# Reading a RelE toxin surface: which binder changes help?

## The target and its site

The target is the addiction module toxin RelE from Mucilaginibacter, possibly one domain of the full protein. RelE toxins belong to bacterial toxin–antitoxin systems. The binder is an antibody Fv, made of one heavy-chain and one light-chain variable domain. Every structure and every binding outcome here is computed from models; none has been tested in the laboratory.

Target sequence: MYRLVVLKSAAEDIKESAKWYEEQKEGLGKRFKSQVLHKLNNVQRNPLLYAVKFSEQFRFAQVDVFPFLIVFEIVGDEVRVNSVFHTSRNPSRF

Starting binder, heavy chain then light chain: VH: EVQLVESGGGLVQPGGSLRLSCAASGFTISDYEIHWVRQAPGKGLEWVASIEPSSGYTSYADSVKGRFTISADTSKNTAYLQMNSLRAEDTAVYYCARAVDARRRRRRPLNFDTLDYWGQGTLVTVSS VL: DIQMTQSPSSLSASVGDRVTITCRASQSLFDFLAWYQQKPGKAPKLLIYSADKLESGVPSRFSGSRSGTDFTLTISSLQPEDFATYYCQQEWDEDYTFGQGTKVEIK

This is the structural model for those sequences.
Amino acid sequence: MYRLVVLKSAAEDIKESAKWYEEQKEGLGKRFKSQVLHKLNNVQRNPLLYAVKFSEQFRFAQVDVFPFLIVFEIVGDEVRVNSVFHTSRNPSRF
Amino acid sequence: EVQLVESGGGLVQPGGSLRLSCAASGFTISDYEIHWVRQAPGKGLEWVASIEPSSGYTSYADSVKGRFTISADTSKNTAYLQMNSLRAEDTAVYYCARAVDARRRRRRPLNFDTLDYWGQGTLVTVSS
Amino acid sequence: DIQMTQSPSSLSASVGDRVTITCRASQSLFDFLAWYQQKPGKAPKLLIYSADKLESGVPSRFSGSRSGTDFTLTISSLQPEDFATYYCQQEWDEDYTFGQGTKVEIK
Repeated sequence: MYRLVVLKSAAEDIKESAKWYEEQKEGLGKRFKSQVLHKLNNVQRNPLLYAVKFSEQFRFAQVDVFPFLIVFEIVGDEVRVNSVFHTSRNPSRF
Repeated sequence: EVQLVESGGGLVQPGGSLRLSCAASGFTISDYEIHWVRQAPGKGLEWVASIEPSSGYTSYADSVKGRFTISADTSKNTAYLQMNSLRAEDTAVYYCARAVDARRRRRRPLNFDTLDYWGQGTLVTVSS
Repeated sequence: DIQMTQSPSSLSASVGDRVTITCRASQSLFDFLAWYQQKPGKAPKLLIYSADKLESGVPSRFSGSRSGTDFTLTISSLQPEDFATYYCQQEWDEDYTFGQGTKVEIK
């Protein structure tokens, strides 16, 4: 089973987006973080189900309900989560 | 030297109000989050509230929502907890604490809001 | 809300013992958990962040680990200064729930 490592950049992405959603509606930021957590569980269990999409190393998993992508890579026995960004953003930014 | 010093605790009757202060030194509070955590006599720790002074974003435990207000004055490098409609169950030592510096993000694996420095606490007693 | 169930609530141990304290989360946190030590009359002190990372200045006899939703704090060889109360805290959700604490006592 892979070890999931959420890098600081990804955690800051999650925190900033959750704060923004909570400002729009009470409870929405909490729901966003819950869907991120659910998808991270799925990625940890079966990271190879997500095909390599960028630079021959990065894989994408879409957060349910919310228009966000989790960007991760497999390095040895680790799944490293690099960023969580809105689907309308340019992927090369990360 | 990083320090947090709480003040403003004391004895207050139920329904009363009290304002706690958390004076910070050795760092700039606008670069961090400030949290309040309380501990009833002989009991465990309970998170109360947090503020990000740079944005004004606040969060509260359900047990205090609507009664307590956290704020910050960055010009005084101080955070505050305004406690209204106090109840006997609010009796506790109140600690303020600093969350880990976001600007050091490259060097540490991810942890939200880990409380790396704590004040020594101020006692609030709500009793008739 | 995320519930944190800490066990045992207290334990008695001798200097040199291996001590294990467990914290169970009601849902997955991955590595978003910290451990704190609190001595009587003192503020809590951060020991472990990110489930298994040792805070600067904390002795190497302290370690943290995670298996699913179960988090463990281990003291490999208990010292006299380690008699204290230990708390876990989840750091994922904005209610930042603490476990109820584990008091480690002499004998």

Residues are numbered sequentially along each chain. The site is mostly helical. Target Lys8, Ala11, Glu12, Ile14, Lys15, Lys19, Glu22 and Glu23 lie in helices, as do target Lys30, Lys33, Val36, Leu37, Leu40, Asn41 and Gln44. Strand residues Arg3, Leu4, Val5, Val6 and Asn82 adjoin them, with Leu7 in a loop. The surface therefore mixes many positive charges with greasy patches. In each trial, changes are made to the best design so far, called the baseline.

## Heavy-chain loop 3 with light-chain loops 1 and 3

Trial 1. Heavy-chain R105K/light-chain D93N changes the third loop of each chain. The first change keeps a positive charge; the second removes a negative one. Does the pair help?

Result: Computed binding goes down, and the baseline stays. Neither the starting design nor this variant has a trustworthy modelled placement on the target, so contacts cannot explain the drop. Losing an acid near a lysine-rich surface may contribute, but the changes came together.

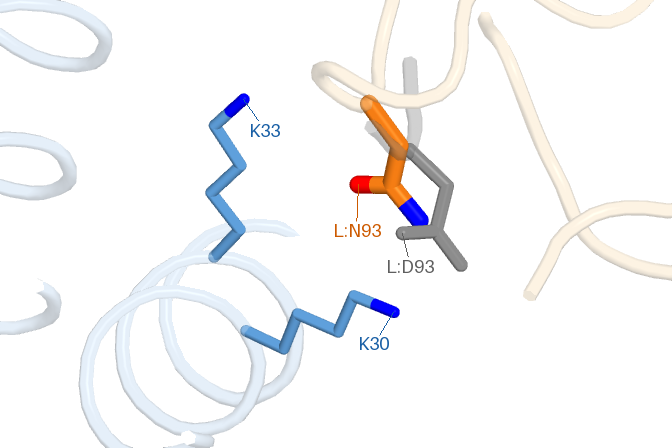
Light-chain D93N with target Lys30 and Lys33; the old side chain is gray, the new one orange and the target's residues blue. The close-ups each come from a single predicted structure, whose polar contacts are dashed; the discussion ignores those that don't recur across predictions.

Trial 2. Heavy-chain R104K/light-chain S28G swaps one basic residue for another in heavy-chain loop 3 and strips a small polar side chain from light-chain loop 1. What happens?

Result: Again computed binding goes down, so neither change is kept. The placement remains unreliable before and after, and no contact accounts for the result.

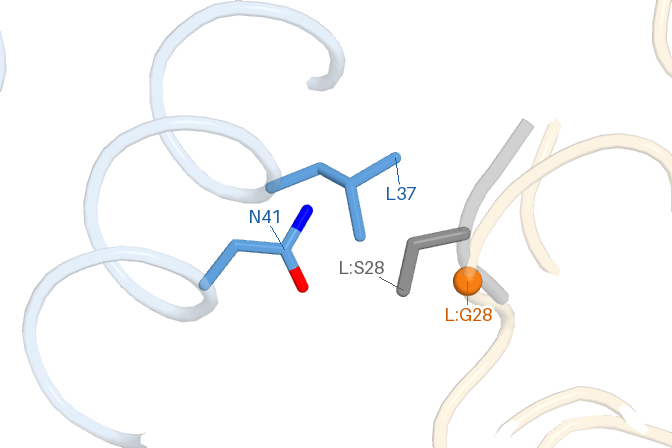
Light-chain S28G, drawn with target Leu37 and Asn41.

Trial 3. Heavy-chain L110G/light-chain D93R removes a greasy side chain from heavy-chain loop 3 and reverses a charge in light-chain loop 3. Is this a better match?

Result: No; computed binding goes down and the baseline is unchanged. With no dependable placement, the cause stays open. An arginine could be repelled by the target's lysines, though the loss of Leu110 may matter as well.

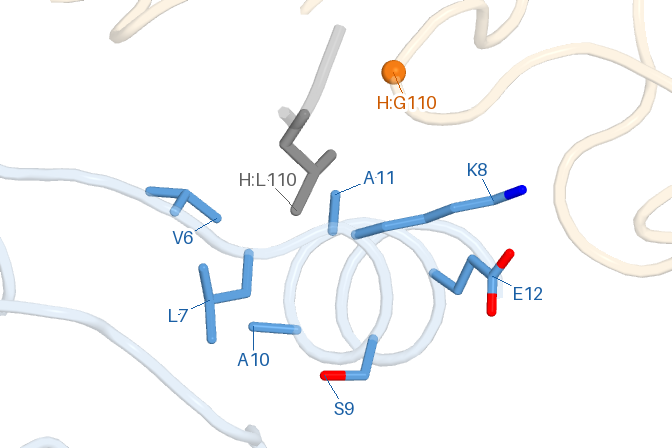
Heavy-chain L110G, drawn with target residues Val6 through Glu12.

## The acidic and basic residues around the rim

Trial 4. Heavy-chain E33D/heavy-chain P109E/light-chain K53R/light-chain D95P touches four loops. Heavy-chain position 33 keeps its acid in a shorter form, position 109 gains an acid, light-chain position 53 stays basic, and light-chain position 95 trades an acid for proline. Does the set improve the design?

Result: Computed binding goes up, and all four changes join the baseline. The old contacts are unknown, but in the new model heavy-chain Asp33 forms a salt bridge with target Lys15. Heavy-chain Glu109 lies lightly against target Lys8, light-chain Pro95 lightly against target Lys30, and light-chain Arg53 has no lasting contact. Acids facing lysines probably help, but the four changes cannot be ranked.

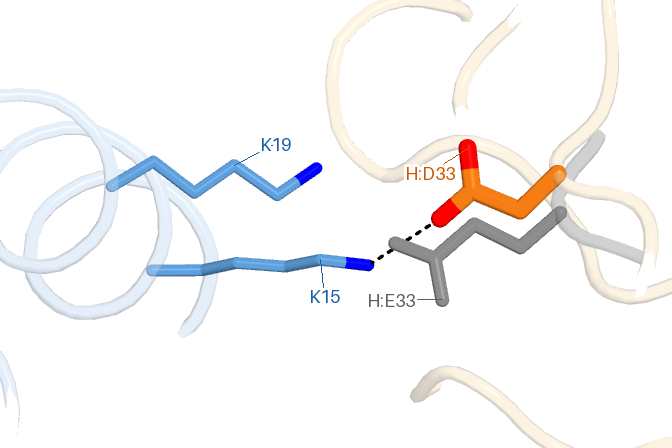
Heavy-chain E33D beside target Lys15 and Lys19.

Trial 5. Heavy-chain E109Y/heavy-chain F112I/light-chain D31E/light-chain D52N replaces an acid with an aromatic, an aromatic with a smaller greasy residue, an acid with a longer acid, and an acid with its neutral relative. Where does the balance fall?

Result: Computed binding holds about level, and the baseline is retained. Heavy-chain Glu109's light contact with target Lys8 disappears. Heavy-chain Phe112 had rested on target Ala11, while Ile112 only brushes target Lys15. Light-chain residue 31 grazes target Leu4 either way, and light-chain Asp52's salt bridge to target Arg3 shrinks to a light touch. These losses would suggest a drop, so the contacts do not explain the level result.

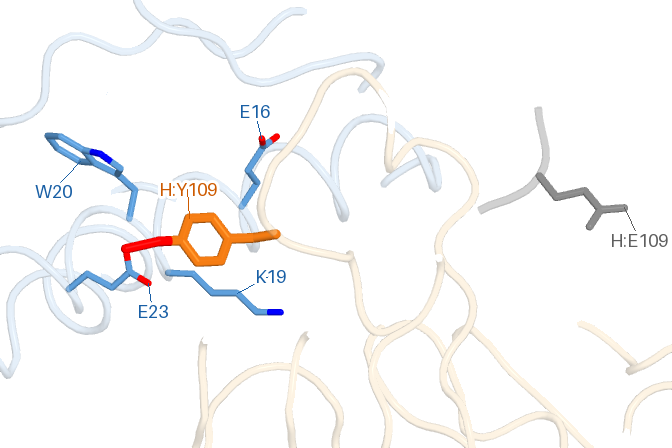
Heavy-chain E109Y, with the old binder laid onto the new pose, near target Glu16, Lys19, Trp20 and Glu23.

Trial 6. Heavy-chain D33N/light-chain D93R neutralizes an acid in heavy-chain loop 1 and turns another into a base in light-chain loop 3. Can the interface absorb both?

Result: Computed binding goes down sharply; the baseline keeps both aspartates. Heavy-chain Asp33 had a salt bridge with target Lys15, and light-chain Asp93 had one with target Lys33. The variant has no reliable placement. Losing two charge pairings, and setting arginine near lysine, is a likely reason, but their shares are not separable.

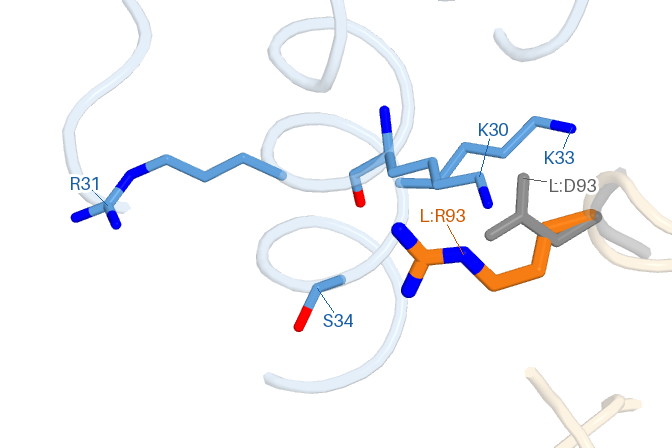
Light-chain D93R, with the variant laid onto the earlier design's pose, near target Lys30, Arg31, Lys33 and Ser34.

## Along heavy-chain loop 3

Trial 7. Heavy-chain R107D/heavy-chain N111W reverses one charge and puts a large aromatic in place of a small polar residue. Does the extra bulk pay?

Result: Computed binding is essentially unchanged, so the baseline stands. Heavy-chain Arg107 had no lasting contact, and Asp107 skims target Lys8. Heavy-chain Asn111 had skimmed target Lys8, whereas Trp111 rests on target Ala11. The added contact brings no predicted gain, for reasons the model does not show.

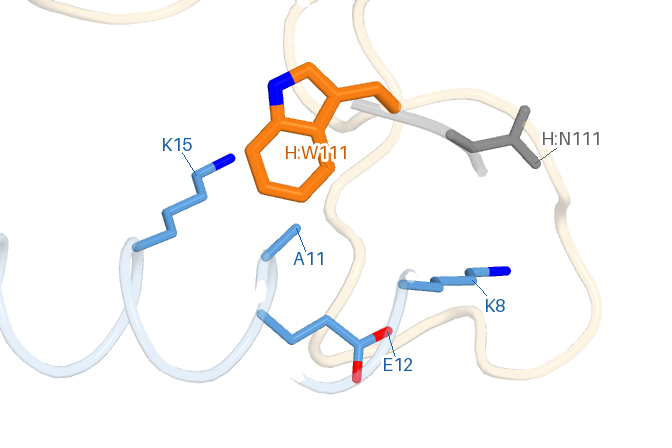
Heavy-chain N111W near target Lys8, Ala11, Glu12 and Lys15.

Trial 8. Heavy-chain R103Y/heavy-chain E109R exchanges a base for an aromatic and an acid for a base. How does the loop respond?

Result: Computed binding goes down by a large margin, and neither change is adopted. In the baseline, heavy-chain Arg103 lightly meets target Glu16 and heavy-chain Glu109 lightly meets target Lys8. The variant's placement cannot be trusted. Arginine at 109 may be repelled by Lys8, yet such light contacts do not fully explain so large a fall.

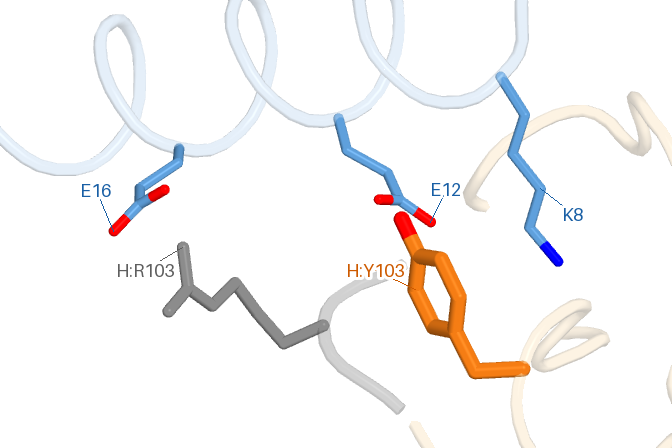
Heavy-chain R103Y, with the variant laid onto the earlier design's pose, near target Lys8, Glu12 and Glu16.

Trial 9. Heavy-chain A102S/light-chain D93L adds a small hydroxyl to heavy-chain loop 3 and replaces an acid with a greasy residue in light-chain loop 3. Is the exchange worthwhile?

Result: Far from it: computed binding goes down steeply, and the baseline is kept. Heavy-chain Ala102 had rested on target Glu12, and light-chain Asp93 had paired with target Lys33. No dependable placement survives. Leucine cannot replace the lost charge pairing, a plausible cause, although A102S was changed too.

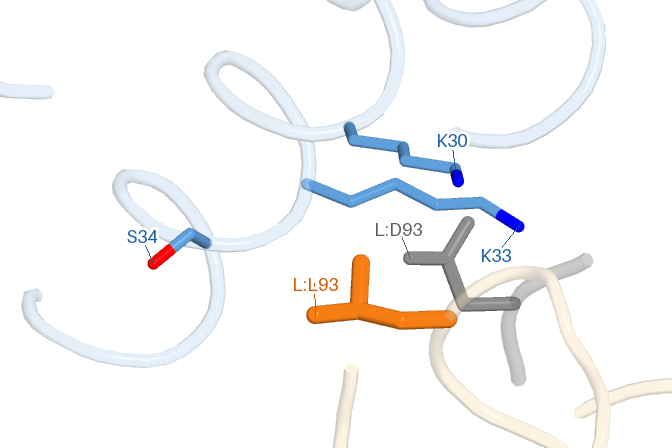
Light-chain D93L with target Lys30, Lys33 and Ser34.

## Heavy-chain loop 2 and the far end of loop 3

Trial 10. Heavy-chain E52D/heavy-chain A99E shortens an acid in loop 2 and introduces one at the start of loop 3. Is another acid useful here?

Result: Computed binding goes up, and both changes enter the baseline. Heavy-chain residue 52 keeps its salt bridge with target Lys19 as either acid. Heavy-chain Ala99 had no lasting contact, while Glu99 forms a salt bridge with target Lys15. That new charge pairing is the likeliest source of the gain, though the pair was not split.

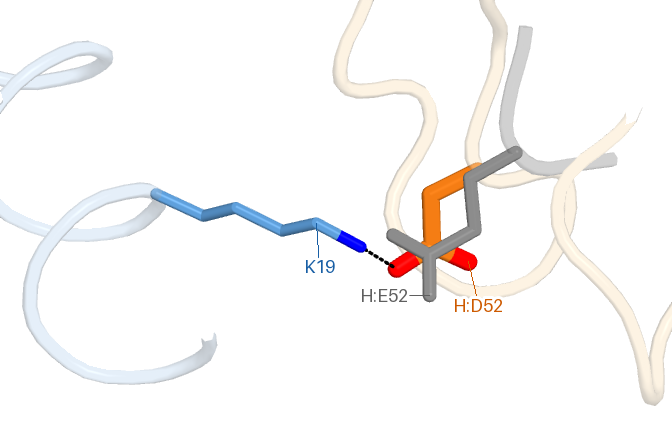
Heavy-chain E52D facing target Lys19.

Trial 11. Heavy-chain R108N/heavy-chain L110P replaces a long base with a small polar residue and a flexible greasy residue with a rigid one. What does loop 3 make of this?

Result: Computed binding goes up again, and both changes are carried forward. Heavy-chain Arg108 had no lasting contact; Asn108's backbone hydrogen-bonds to target Arg80. Heavy-chain residue 110 shifts from target Leu7 to target Val5, and unchanged heavy-chain Arg107 now rests on target Ser9. Proline plausibly suits the site by staying nonpolar beside valine, but credit is shared.

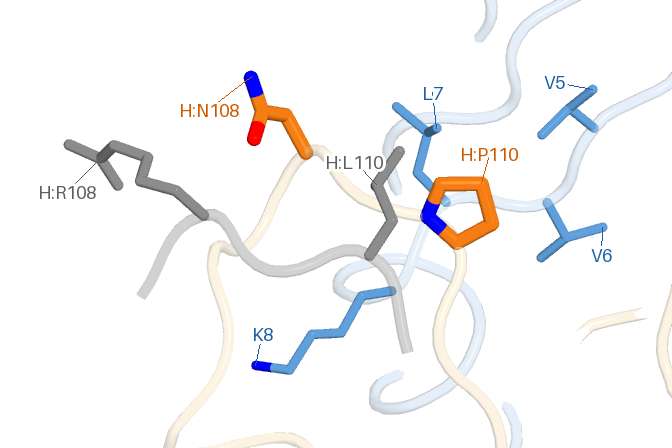
Heavy-chain L110P and R108N near target Val5, Val6, Leu7 and Lys8.

## Light-chain loops 1 and 3 beside heavy-chain loop 3

Trial 12. Heavy-chain R105Q/light-chain W92Y removes a positive charge and swaps a large aromatic for a smaller, more polar one. Is tyrosine enough?

Result: Computed binding goes down heavily, leaving the baseline as it was. Light-chain Trp92 had covered target Ile14, Lys33 and Leu37, with its backbone hydrogen-bonded to Lys33; heavy-chain Arg105 had lain along target Lys8. The variant has no credible placement. Tyrosine may fill the greasy patch less well, but R105Q could share the blame.

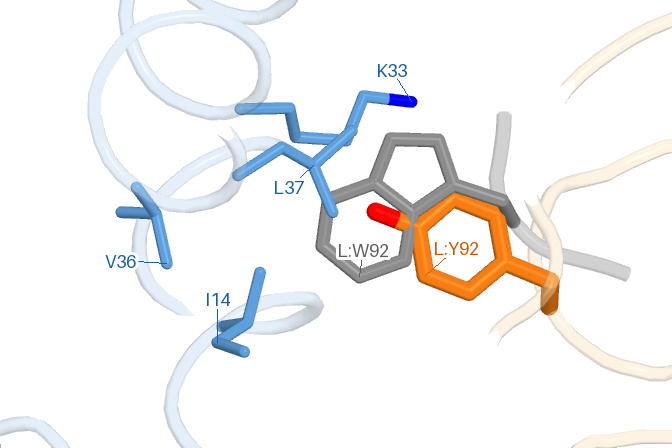
Light-chain W92Y near target Ile14, Lys33, Val36 and Leu37.

Trial 13. Heavy-chain A102S/light-chain E91N brings serine to heavy-chain position 102, this time alongside a neutral residue replacing an acid in light-chain loop 3. Does this pairing work?

Result: Computed binding goes up, and both changes are kept. Heavy-chain Ala102 had touched target Lys8 and Glu12; Ser102 keeps only Glu12. Light-chain residue 91 has no lasting contact before or after. The visible gain is a hydrogen bond from the backbone of heavy-chain Asp101 to target Lys8, which may help. Serine at 102 is evidently tolerable in this setting.

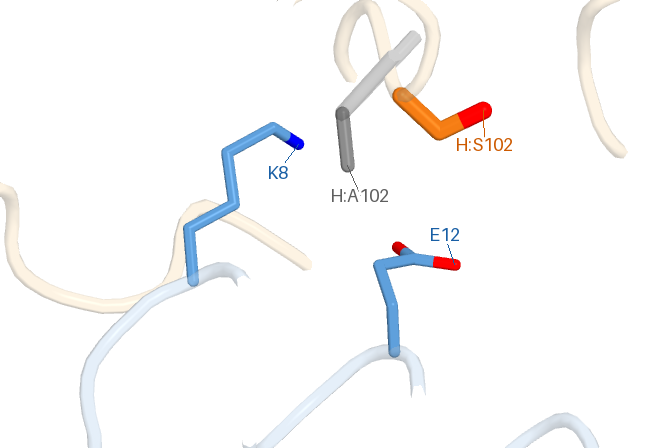
Heavy-chain A102S with target Lys8 and Glu12.

Trial 14. Heavy-chain E99W/light-chain S28N/light-chain D31A/light-chain W92V replaces an acid with an aromatic, one small polar residue with another, an acid with alanine, and an aromatic with a small greasy residue. Can these substitutes hold the site?

Result: Computed binding goes down dramatically, and none is retained. Before the changes, heavy-chain Glu99 pairs with target Lys15, light-chain Asp31's side chain hydrogen-bonds to the backbone of target Val6, and light-chain Trp92 covers target Ile14, Lys33 and Leu37. Light-chain Ser28 only grazes target Leu37 and Asn41. The new placement is unreliable. Loss of charge and aromatic surface together probably explains the fall, without singling out one change.

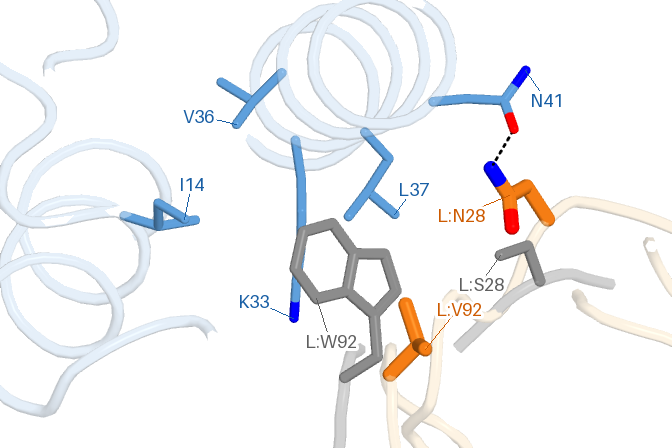
Light-chain W92V and S28N near target Ile14, Lys33, Val36, Leu37 and Asn41.

## Both chains across the strand edge and helices

Trial 15. Heavy-chain N108R/heavy-chain P110E puts charged side chains at two neighbouring positions in loop 3. Are they welcome?

Result: Computed binding goes down, and the baseline keeps Asn108 and Pro110. Asn108 had grazed target Leu7, and Pro110 had grazed target Val5, Val6, Leu7 and Lys8; both replacements merely graze Lys8. Heavy-chain Ser102 gains contact with Lys8, but backbone hydrogen bonds to Lys8 from heavy-chain Asp101 and Glu109 vanish. Charged residues probably suit the greasy strand edge less well.

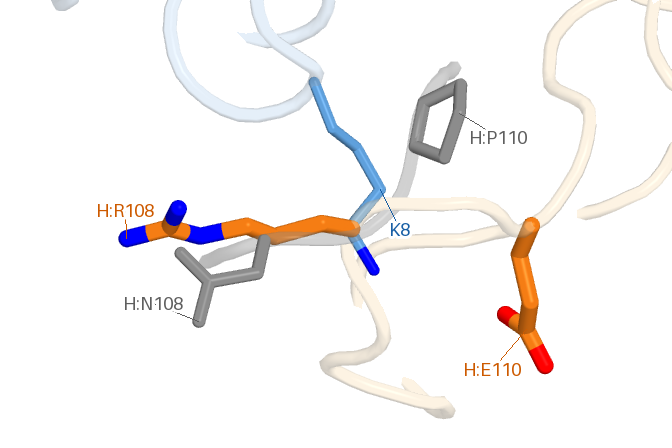
Heavy-chain P110E and N108R, with the old binder laid onto the new pose, near target Lys8.

Trial 16. Heavy-chain R106W/heavy-chain N111R/light-chain F30S/light-chain R53M changes size, charge or polarity at four positions. What becomes of the interface?

Result: Computed binding goes down severely, so all four are dropped. Light-chain Phe30 had covered target Leu4, Leu37, Leu40 and Asn41. Heavy-chain Asn111 had rested on target Ala11 and shared a backbone-to-backbone hydrogen bond with target Val6. Heavy-chain Arg106 only skimmed target Lys8, and light-chain Arg53 had no lasting contact. With no trusted new placement, losing Phe30's greasy surface is a reasonable suspect, not a proven one.

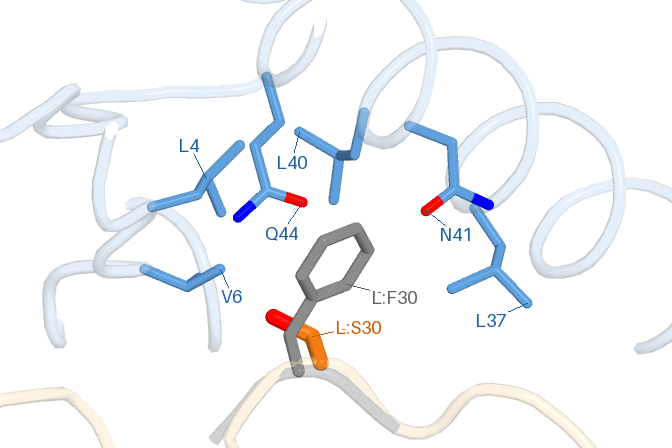
Light-chain F30S, with the variant laid onto the earlier design's pose, near target Leu4, Val6, Leu37, Leu40, Asn41 and Gln44.

Trial 17. Heavy-chain D52T/light-chain S28Y replaces an acid with a neutral hydroxyl residue and a small residue with a large aromatic. Does either compensate for the other?

Result: Computed binding goes down, and the baseline remains. Heavy-chain Asp52's salt bridge with target Lys19 becomes a hydrogen bond from Thr52. Light-chain Ser28 had grazed target Leu37 and Asn41; Tyr28 grazes only Leu37. Elsewhere, the hydrogen bond from heavy-chain Asp101's backbone to target Lys8 is lost, along with light-chain Phe30's contact with Asn41 and Asp93's packing against target Lys33. The weaker charge pairing is a likely contributor.

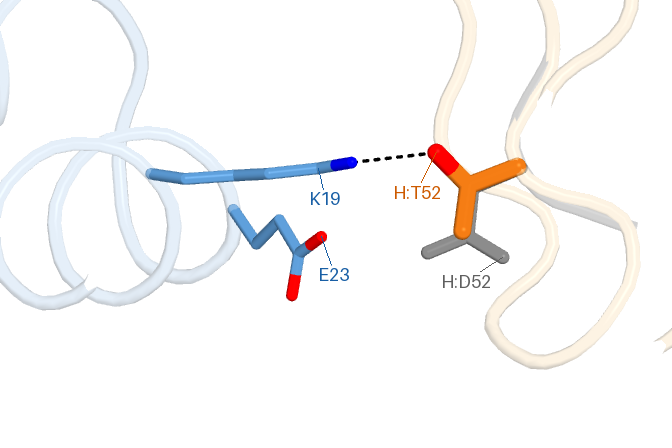
Heavy-chain D52T, with the old binder laid onto the new pose, near target Lys19 and Glu23.

## The overall best design

The best design is the baseline that emerged from trial 13. Its computed binding is far above the starting design's, and its modelled placement is now confident.

Final binder, heavy chain then light chain: VH: EVQLVESGGGLVQPGGSLRLSCAASGFTISDYDIHWVRQAPGKGLEWVASIDPSSGYTSYADSVKGRFTISADTSKNTAYLQMNSLRAEDTAVYYCAREVDSRRRRRNEPNFDTLDYWGQGTLVTVSS VL: DIQMTQSPSSLSASVGDRVTITCRASQSLFDFLAWYQQKPGKAPKLLIYSADRLESGVPSRFSGSRSGTDFTLTISSLQPEDFATYYCQQNWDEPYTFGQGTKVEIK

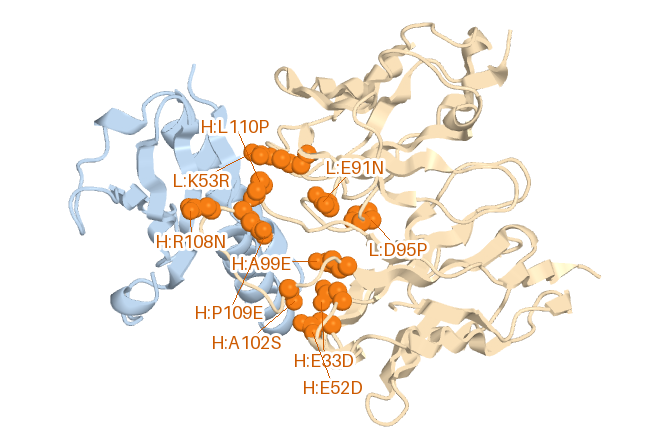
The whole final complex, with the target pale blue, the binder pale orange, and side chains that differ from the start as orange spheres.

## What this target wants from a binder

The predictions favor acids facing the target's lysines. Heavy-chain Asp33 and Glu99 meet target Lys15, heavy-chain Asp52 meets target Lys19, and light-chain Asp93 meets target Lys30 and Lys33. At position 93, asparagine, arginine and leucine all appear in losing combinations, though never alone. Heavy-chain position 52 accepts either acid.

They also favor broad, greasy light-chain surface. Trp92 covers target Ile14, Lys33 and Leu37, and Phe30 covers target Leu4, Leu37, Leu40 and Asn41. Tyrosine or valine at 92, and serine at 30, each accompany large predicted losses, always with other changes present.

Heavy-chain loop 3 needs a close fit along target Val5 to Lys8. Proline at 110 looks better suited than glutamate, and asparagine at 108 better than arginine, although these two positions changed together. Serine at 102 fares well in one combination and badly in another, so its partners matter.

The main things to avoid are basic residues facing target lysines and the loss of acids that pair with them. Not every lost contact is costly: trial 5 weakens light-chain Asp52's pairing with target Arg3 without a predicted net loss. Light-chain positions 28 and 53 remain unresolved, because their changes were never isolated.